# A helical minibinder against a DUF3795 domain protein

A phenylalanine in a loop marked this site on the DUF3795 domain-containing protein from Thomasclavelia, with a methionine, a tyrosine and several basic side chains around it. The binder was a three-helix miniprotein of 67 residues. All structures and binding outcomes described here were computed, and none was measured in an assay.

Target sequence: MKDYHRKNHEFSLCGLACNLCVMYLGKYCPGCGNGNQSCRLKRCAIDHGKLEFCNQCHEFPCYKYEGRDEYDSFITIRNRYKDFEQLSELGETVFIARLKQKANILKYLLDNYNDGRKKTFYCLAVNLLDLKDLQIVMEQIDEVILESDSLKIKAAKCVDCFNEMAKQRNIVLKLNKKKKEKK

Starting binder: GESFEEIVARRLRERAEGRHKGFLRYIRDQIKEYEALQDEEDKEELVEEMEDNLDFVEDNPDFDIQN

Predicted structure:
Amino acid sequence: MKDYHRKNHEFSLCGLACNLCVMYLGKYCPGCGNGNQSCRLKRCAIDHGKLEFCNQCHEFPCYKYEGRDEYDSFITIRNRYKDFEQLSELGETVFIARLKQKANILKYLLDNYNDGRKKTFYCLAVNLLDLKDLQIVMEQIDEVILESDSLKIKAAKCVDCFNEMAKQRNIVLKLNKKKKEKK
Amino acid sequence: GESFEEIVARRLRERAEGRHKGFLRYIRDQIKEYEALQDEEDKEELVEEMEDNLDFVEDNPDFDIQN
Repeated sequence: MKDYHRKNHEFSLCGLACNLCVMYLGKYCPGCGNGNQSCRLKRCAIDHGKLEFCNQCHEFPCYKYEGRDEYDSFITIRNRYKDFEQLSELGETVFIARLKQKANILKYLLDNYNDGRKKTFYCLAVNLLDLKDLQIVMEQIDEVILESDSLKIKAAKCVDCFNEMAKQRNIVLKLNKKKKEKK
Repeated sequence: GESFEEIVARRLRERAEGRHKGFLRYIRDQIKEYEALQDEEDKEELVEEMEDNLDFVEDNPDFDIQN
């Protein structure tokens, strides 16, 4: 049981794009299967022959997923089932390569267009939008950003481009978190 | 000596600390970010984010940050 080490850090056992997560990128999280201590899905995967992904189980999605699809944590869950379907259709090698391309886009945005307040937004936008749409948005960004723009203006222009694409795809670029009622 | 009740409480605390180590570091770094911000609207947004994150962890004490 102690020898469970997943090969793919880019896509979690439970279908999350960890290489696009603020906690993973900031090194607050070591990645799925690499030191997480209390995940019941990890225990289940070990007991089922050290599964790399939950969709390799014929019972997926099983009762352990009850309540896991309602709210986002530090990373969105909204693409879980779509991403598992793509993983099955494309195969692991091609699917992971596409996630790495998304990570390269994310790194470029964070290195060049982050005014200090856009990390969560860029992580979410790159996660939720398809790779083809991201490539279109990056071209639009290149067209509207001026070298003379301040970093804050460059970031605002990026946000506008992402929001416009998200509107066209009917995607909400905000983490869906459970809000505490005010007393 | 340590009583049984004290042993159980200590064991539970140690498990929670291991589970939340990354989050505690993240929150500490967010506080540093807050102290460096100058725009009041950005400060208010960051406080709300930190409060949401604290509420989430309080409501999900067994949450591992990958899941």

The binder's second helix lay against Met23, Tyr28 and Phe74 of the target. Its third helix also met Phe74 and faced Arg117, Lys177, Lys179 and Lys180, while its tail reached Cys29 and the loop from Asn36 to Ser38. Each variant was built on and compared with the template, the best design up to that point. All mutations were in the binder.

## Phe23 to Tyr and Glu49 to Lys

These mutations rendered the binder less sticky toward the target in the prediction. Phe23, in the second helix, had packed against the target's Phe74, and Glu49, in the third, had formed a salt bridge with its Arg117. The variant could not be placed reliably. Charge repulsion between the lysine and Arg117 was a plausible cause, although neither mutation was tested alone.

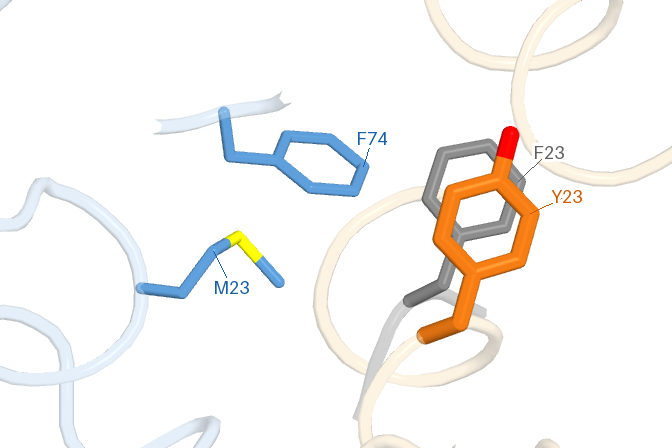
Phe23 to Tyr beside the target's Met23 and Phe74, with the old side chain gray, the new one orange and target residues blue. Throughout, dashed lines are the polar contacts of just the one model drawn; the discussion ignores those that don't recur across predictions.

## Asp52 to Glu and Asn67 to Gln

Here the mutations kept predicted binding roughly steady. Asp52, in the third helix, had paired with the target's Lys179, whereas the longer glutamate only grazed Lys177. At the binder's tip, Asn67 had no lasting partner, and glutamine brushed the target's Lys27 and Tyr28. The Lys179 salt bridge thus seemed dispensable, and the template was retained.

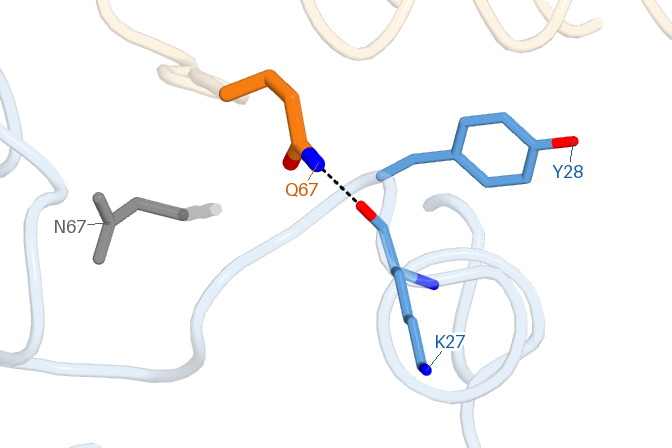
Asn67 to Gln near the target's Lys27 and Tyr28, with the old binder laid onto the new pose.

## Arg19 to Lys and Leu37 to Glu

Following these loop mutations, the binder was expected to hold the target about as tightly as the template, which stayed in place. Lys19 gave up the arginine's contact with the target's Ser38, and Glu37 scarcely reached Arg117, on which leucine had rested. The binder's Asp42 lost its salt bridge to Lys152, but its Asp62 gained one to Arg40 and its Gln66 met Pro30. Gains and losses may have cancelled.

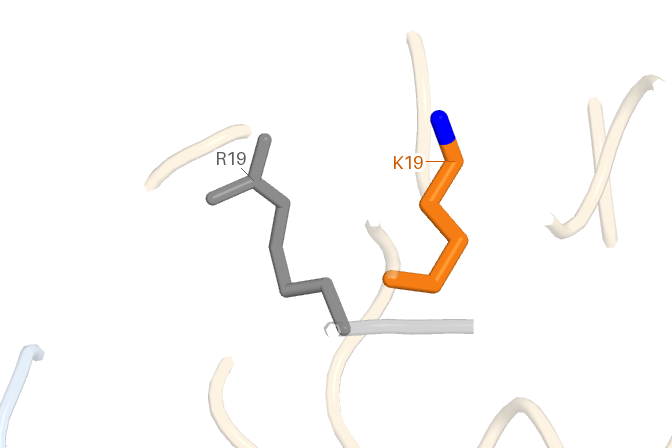
Arg19 to Lys, with the old binder laid onto the new pose and no target residue near enough to draw.

## Asp62 to Ala and Asn67 to Gln

This pair was worth a look because it hardly moved predicted binding. Aspartate and alanine alike only skimmed the target's Ser38, and Gln67 made glancing contact with its Lys27. Both tail positions appeared peripheral, and neither mutation was kept.

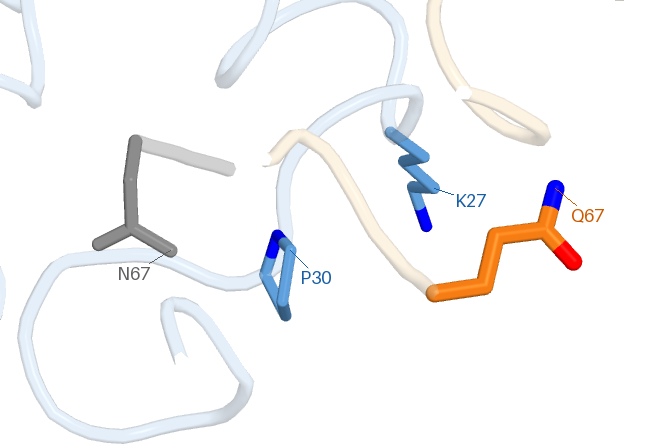
Asn67 to Gln near the target's Lys27 and Pro30, with the old binder laid onto the new pose.

## Arg25 to His and Glu49 to Lys

In this variant, the mutations left the modelled binder less adherent. Arg25, in the second helix, had lain against the target's Tyr28 and hydrogen-bonded to the backbone of Lys27. The shorter histidine kept only the packing. Lys49 forfeited the salt bridge to Arg117 and merely brushed Thr120, while the binder's Tyr26 came away from Phe74. Either mutation could have been responsible.

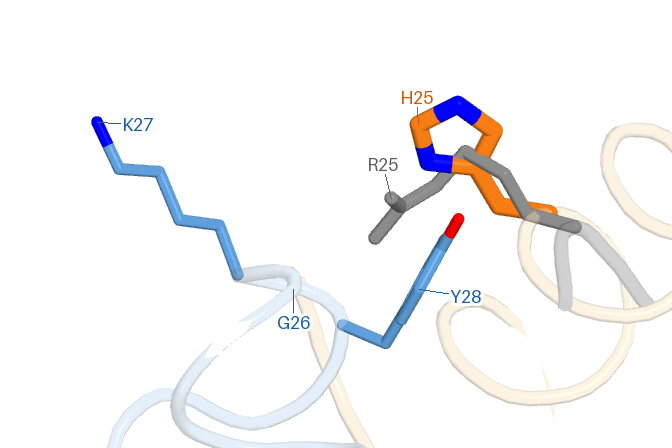
Arg25 to His beside the target's Gly26, Lys27 and Tyr28.

## Tyr26 to Ile and Asp42 to Tyr

Here the substitutions lowered predicted binding. Tyr26, in the second helix, had spanned the target's Met23, Tyr28 and Phe74, but isoleucine fell short of Phe74. In the third helix, Tyr42 exchanged a salt bridge with the target's Lys152 for hydrogen bonds to Asp115 and Lys118. The binder's Asp39 took over Lys152, and its Glu45 lost Arg117. The new polar contacts apparently did not make up for the losses.

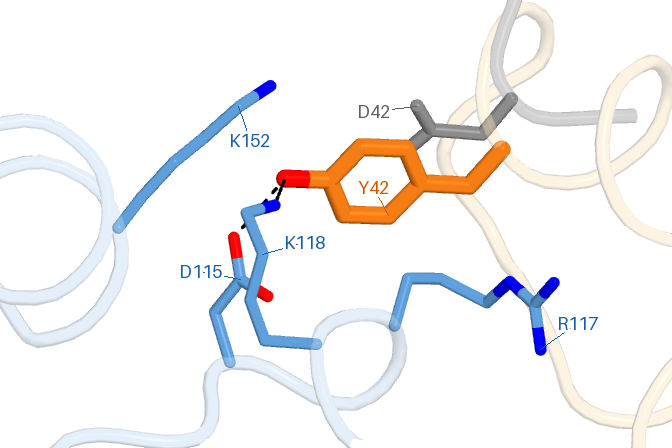
Asp42 to Tyr among the target's Asp115, Arg117, Lys118 and Lys152.

## Glu33 to Arg and Glu45 to Gln

After these mutations, the binder was predicted to grip less tightly. Both glutamates, from the second and third helices, had formed salt bridges with the target's Arg117. Arg33 instead hydrogen-bonded to the backbone of Gly116, and Gln45 hardly met the arginine. The binder's Asp42 switched to Arg117, but its Leu46 lost that residue and its Tyr26 lost Phe74. Making this face more positive probably suited the basic target surface poorly.

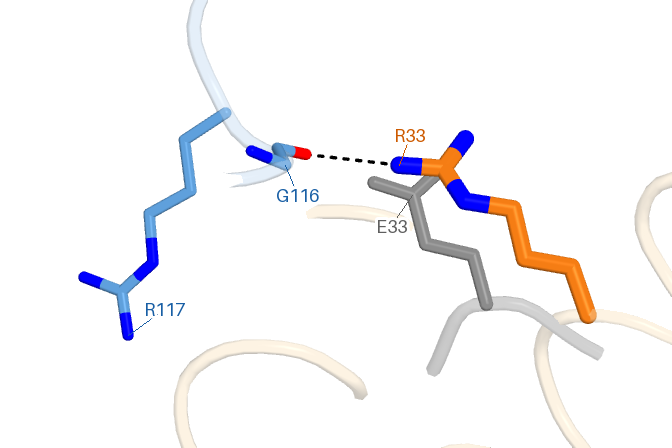
Glu33 to Arg beside the target's Gly116 and Arg117.

## Leu46 to Asp and Asp52 to Tyr

These third-helix mutations merited attention because they severely impaired predicted binding. Leu46 had packed on the target's Arg117 and Asp52 had paired with its Lys179, but the variant had no dependable docked structure. Aspartate supplies neither leucine's nonpolar surface nor its liking for helices, and tyrosine put bulk in place of a charge. Either could have unsettled the helix.

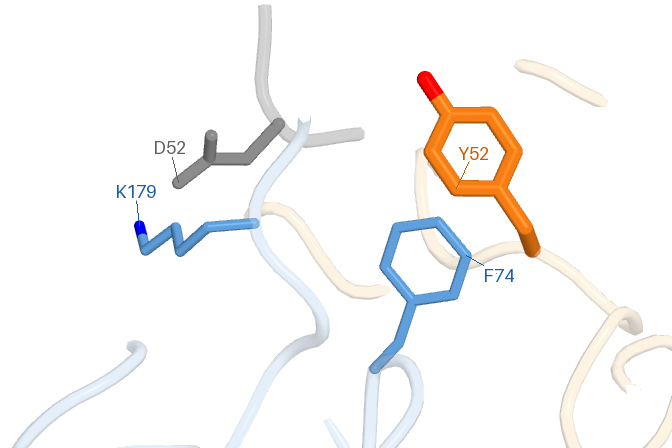
Asp52 to Tyr near the target's Phe74 and Lys179, with the variant laid onto the earlier design's pose.

## Asp29 to Gly and Gln66 to Lys

This combination made the binder less sticky in the calculation. Asp29, in the second helix, had packed against and hydrogen-bonded to the target's Tyr28. Glycine could do neither, and it also tends to loosen helices. In the tail, Lys66 lay on the target's Gln37 rather than Asn36. New links from the binder's Arg19 to Ser38 and its Glu51 to Lys182 apparently failed to compensate.

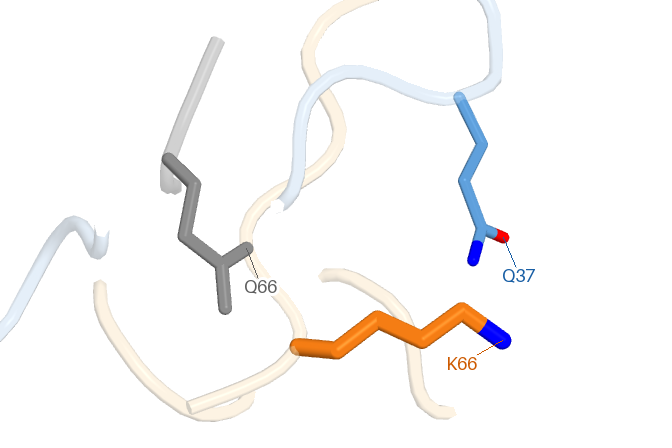
Gln66 to Lys beside the target's Gln37, with the old binder laid onto the new pose.

## Leu46 to Tyr and Glu49 to Leu

Here the mutations cut predicted binding sharply. The original third-helix residues had both engaged the target's Arg117, one by packing and one by charge, and no trustworthy binding mode remained. A larger ring at position 46 may have fitted badly, while leucine at 49 offered the arginine no countercharge.

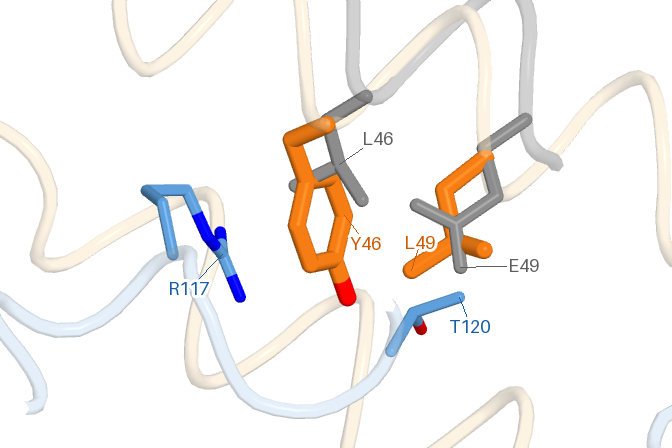
Leu46 to Tyr and Glu49 to Leu near the target's Arg117 and Thr120.

## Ile65 to Thr and Gln66 to Asn

With these tail mutations, the binder was expected to bind more tightly, and the variant became the template. Thr65 kept the target's Cys29 but released its Met23, and Asn66 left Asn36 to skim Gly35 and Gln37. The binder's Asp62 now packed on the target's Cys39 and Arg40, making a backbone-to-backbone hydrogen bond with Cys39. The smaller side chains may have let the tail settle more favorably. The gain came even though the binder's Leu46 and Glu49 lost their hold on Arg117.

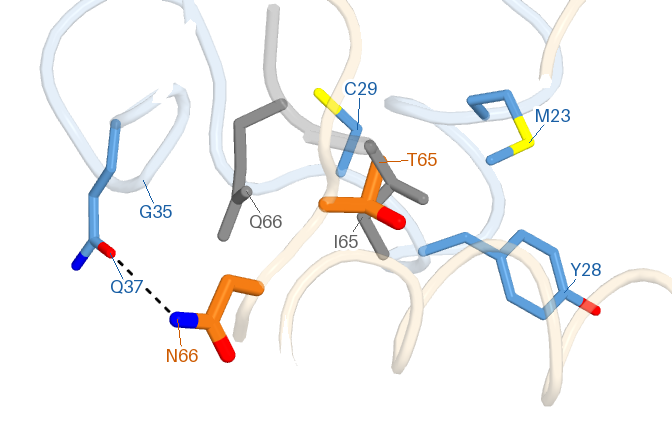
Ile65 to Thr and Gln66 to Asn near the target's Met23, Cys29, Gly35 and Gln37, with the old binder laid onto the new pose.

## Phe23 to Tyr and Ile27 to Ala

These second-helix mutations deserved a look because they improved predicted binding, and both joined the tail mutations in the template. Phe23 had by now been touching the target's Met23 and Phe74, while tyrosine retained only Phe74. Position 27 had no regular target partner before or after, and the binder's Asp62 lost Cys39. The contacts did not explain the gain. Tyr23 had fared worse alongside Lys49, so its effect probably depended on its surroundings, or the lysine had been the liability.

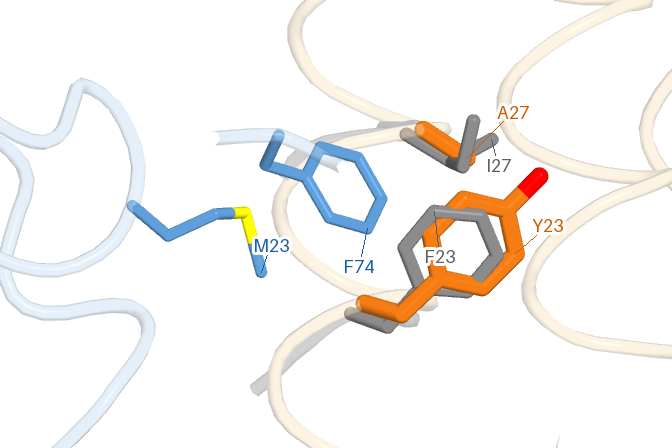
Phe23 to Tyr and Ile27 to Ala, shown with the target's Met23 and Phe74.

## Gly22 to Val and Asp29 to Lys

These mutations rendered the modelled binder far less sticky, and its placement became uncertain. In the second helix, Gly22 had just grazed the target's Met23 and Tyr28, so a branched valine may have crowded them. Lys29 also removed the carboxylate that had hydrogen-bonded to Tyr28.

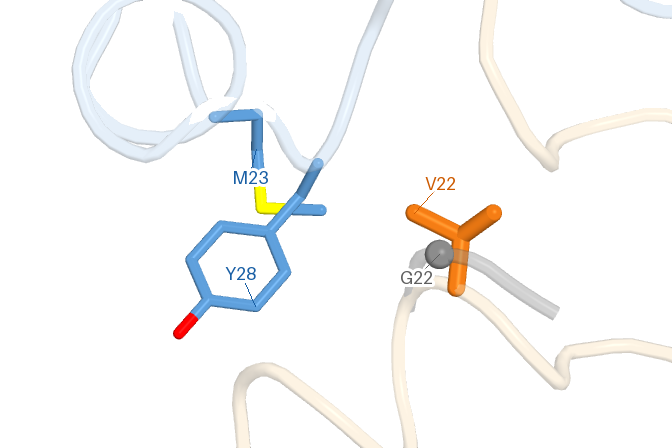
Gly22 to Val beside the target's Met23 and Tyr28.

## Arg11 to Val and Leu46 to Gln

Here the pair greatly lowered predicted binding and left no convincing complex. Arg11, in the first helix, had sat near the like charge of the target's Lys180, so removing it might have seemed helpful. Leu46 had only brushed Arg117 in this template. Every replacement of that leucine had now accompanied a large loss, suggesting a role in the binder's own fold, though a second mutation was always present.

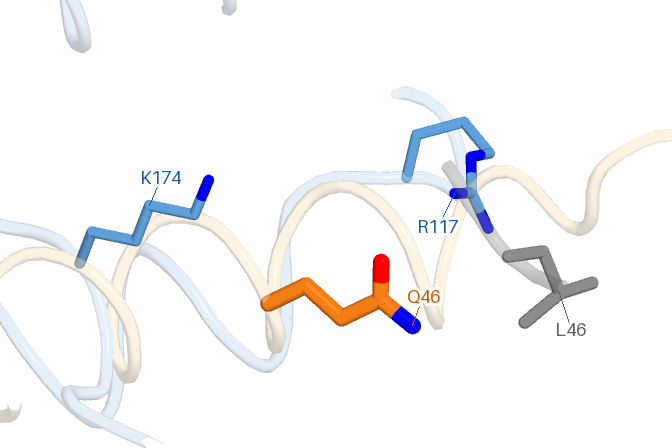
Leu46 to Gln near the target's Arg117 and Lys174, with the variant laid onto the earlier design's pose.

## Asp55 to Asn and Asn67 to Trp

Following these mutations, the binder was predicted to bind less tightly. Asn55, in the third helix, still packed on the target's Lys180 but lacked the complementary charge. Asn67 had rested on the target's Pro30, whereas tryptophan spread across Tyr28, Cys29, Pro30 and Asn36 and hydrogen-bonded to the Tyr28 backbone. Meanwhile, the binder's Phe56 lost Phe74, its Thr65 lost Cys29, and its Asp64 lost a hydrogen bond to Ser38. The large ring may have gained its contacts at its neighbors' expense.

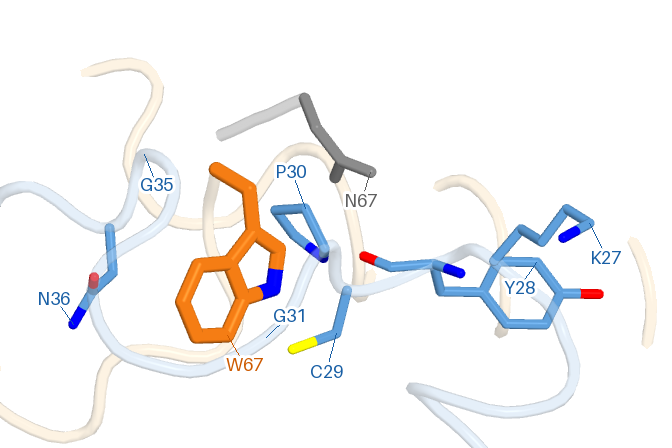
Asn67 to Trp among the target's Tyr28, Cys29, Pro30 and Asn36.

## Arg25 to Lys and Glu58 to Tyr

This variant was instructive because it impaired predicted binding. Lysine kept the charge and the packing on the target's Tyr28 but, like histidine, missed the Lys27 backbone. Position 58, in the third helix, had no stable target contact in either form. The binder's tail also lost contacts with Cys29, Pro30 and Ser38, despite gains at the target's Met23 and Lys152. Arginine's guanidinium group thus seemed to matter beyond its charge.

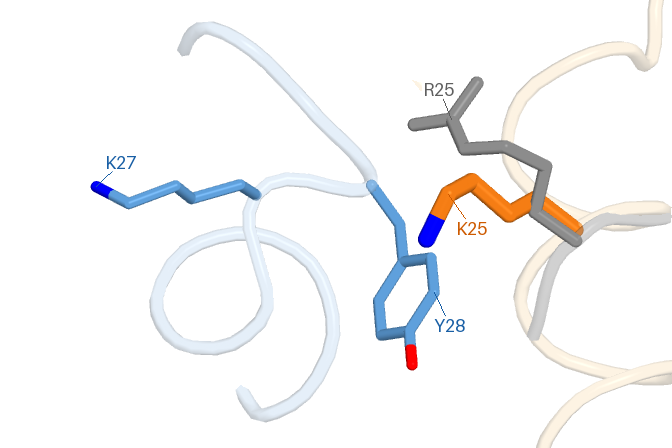
Arg25 to Lys beside the target's Lys27 and Tyr28.

## The resulting design

The best design carried Phe23 to Tyr, Ile27 to Ala, Ile65 to Thr and Gln66 to Asn. It was predicted to bind far better than the starting binder, with a confidently modelled interface.

Final binder: GESFEEIVARRLRERAEGRHKGYLRYARDQIKEYEALQDEEDKEELVEEMEDNLDFVEDNPDFDTNN

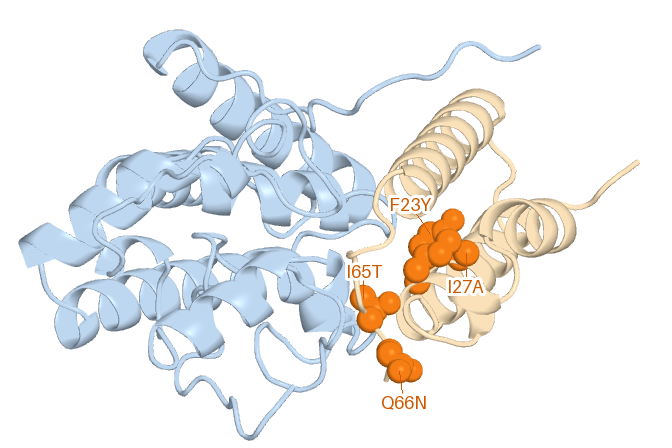
The whole final complex, with the target pale blue, the binder pale orange and side chains that differ from the start as orange spheres.

## What the target wanted

The predictions favored a nonpolar, largely aromatic cradle for the target's Phe74, built from the binder's Tyr23, Tyr26, Phe56, Val57 and Phe63, with Asn53 alongside. Around the target's Tyr28, they favored Arg25 to reach the neighboring backbone, Asp29 to accept a hydrogen bond, and probably the small Gly22.

Acidic binder residues at 48, 52, 55 and 59 complemented the target's Lys179 and Lys180, although individual salt bridges appeared negotiable. The tail did best with modest polar side chains: the binder's Asp64 bonded to Gln37 and Ser38, Thr65 rested on Cys29, and Asn67 on Pro30.

Because mutations came in pairs, the cautions remained inferences. The predictions argued against replacing the binder's Leu46, placing positive charges at 33 or 49 opposite the target's Arg117, giving up Arg25, Tyr26 or Asp29, and adding bulk at 22 or 67.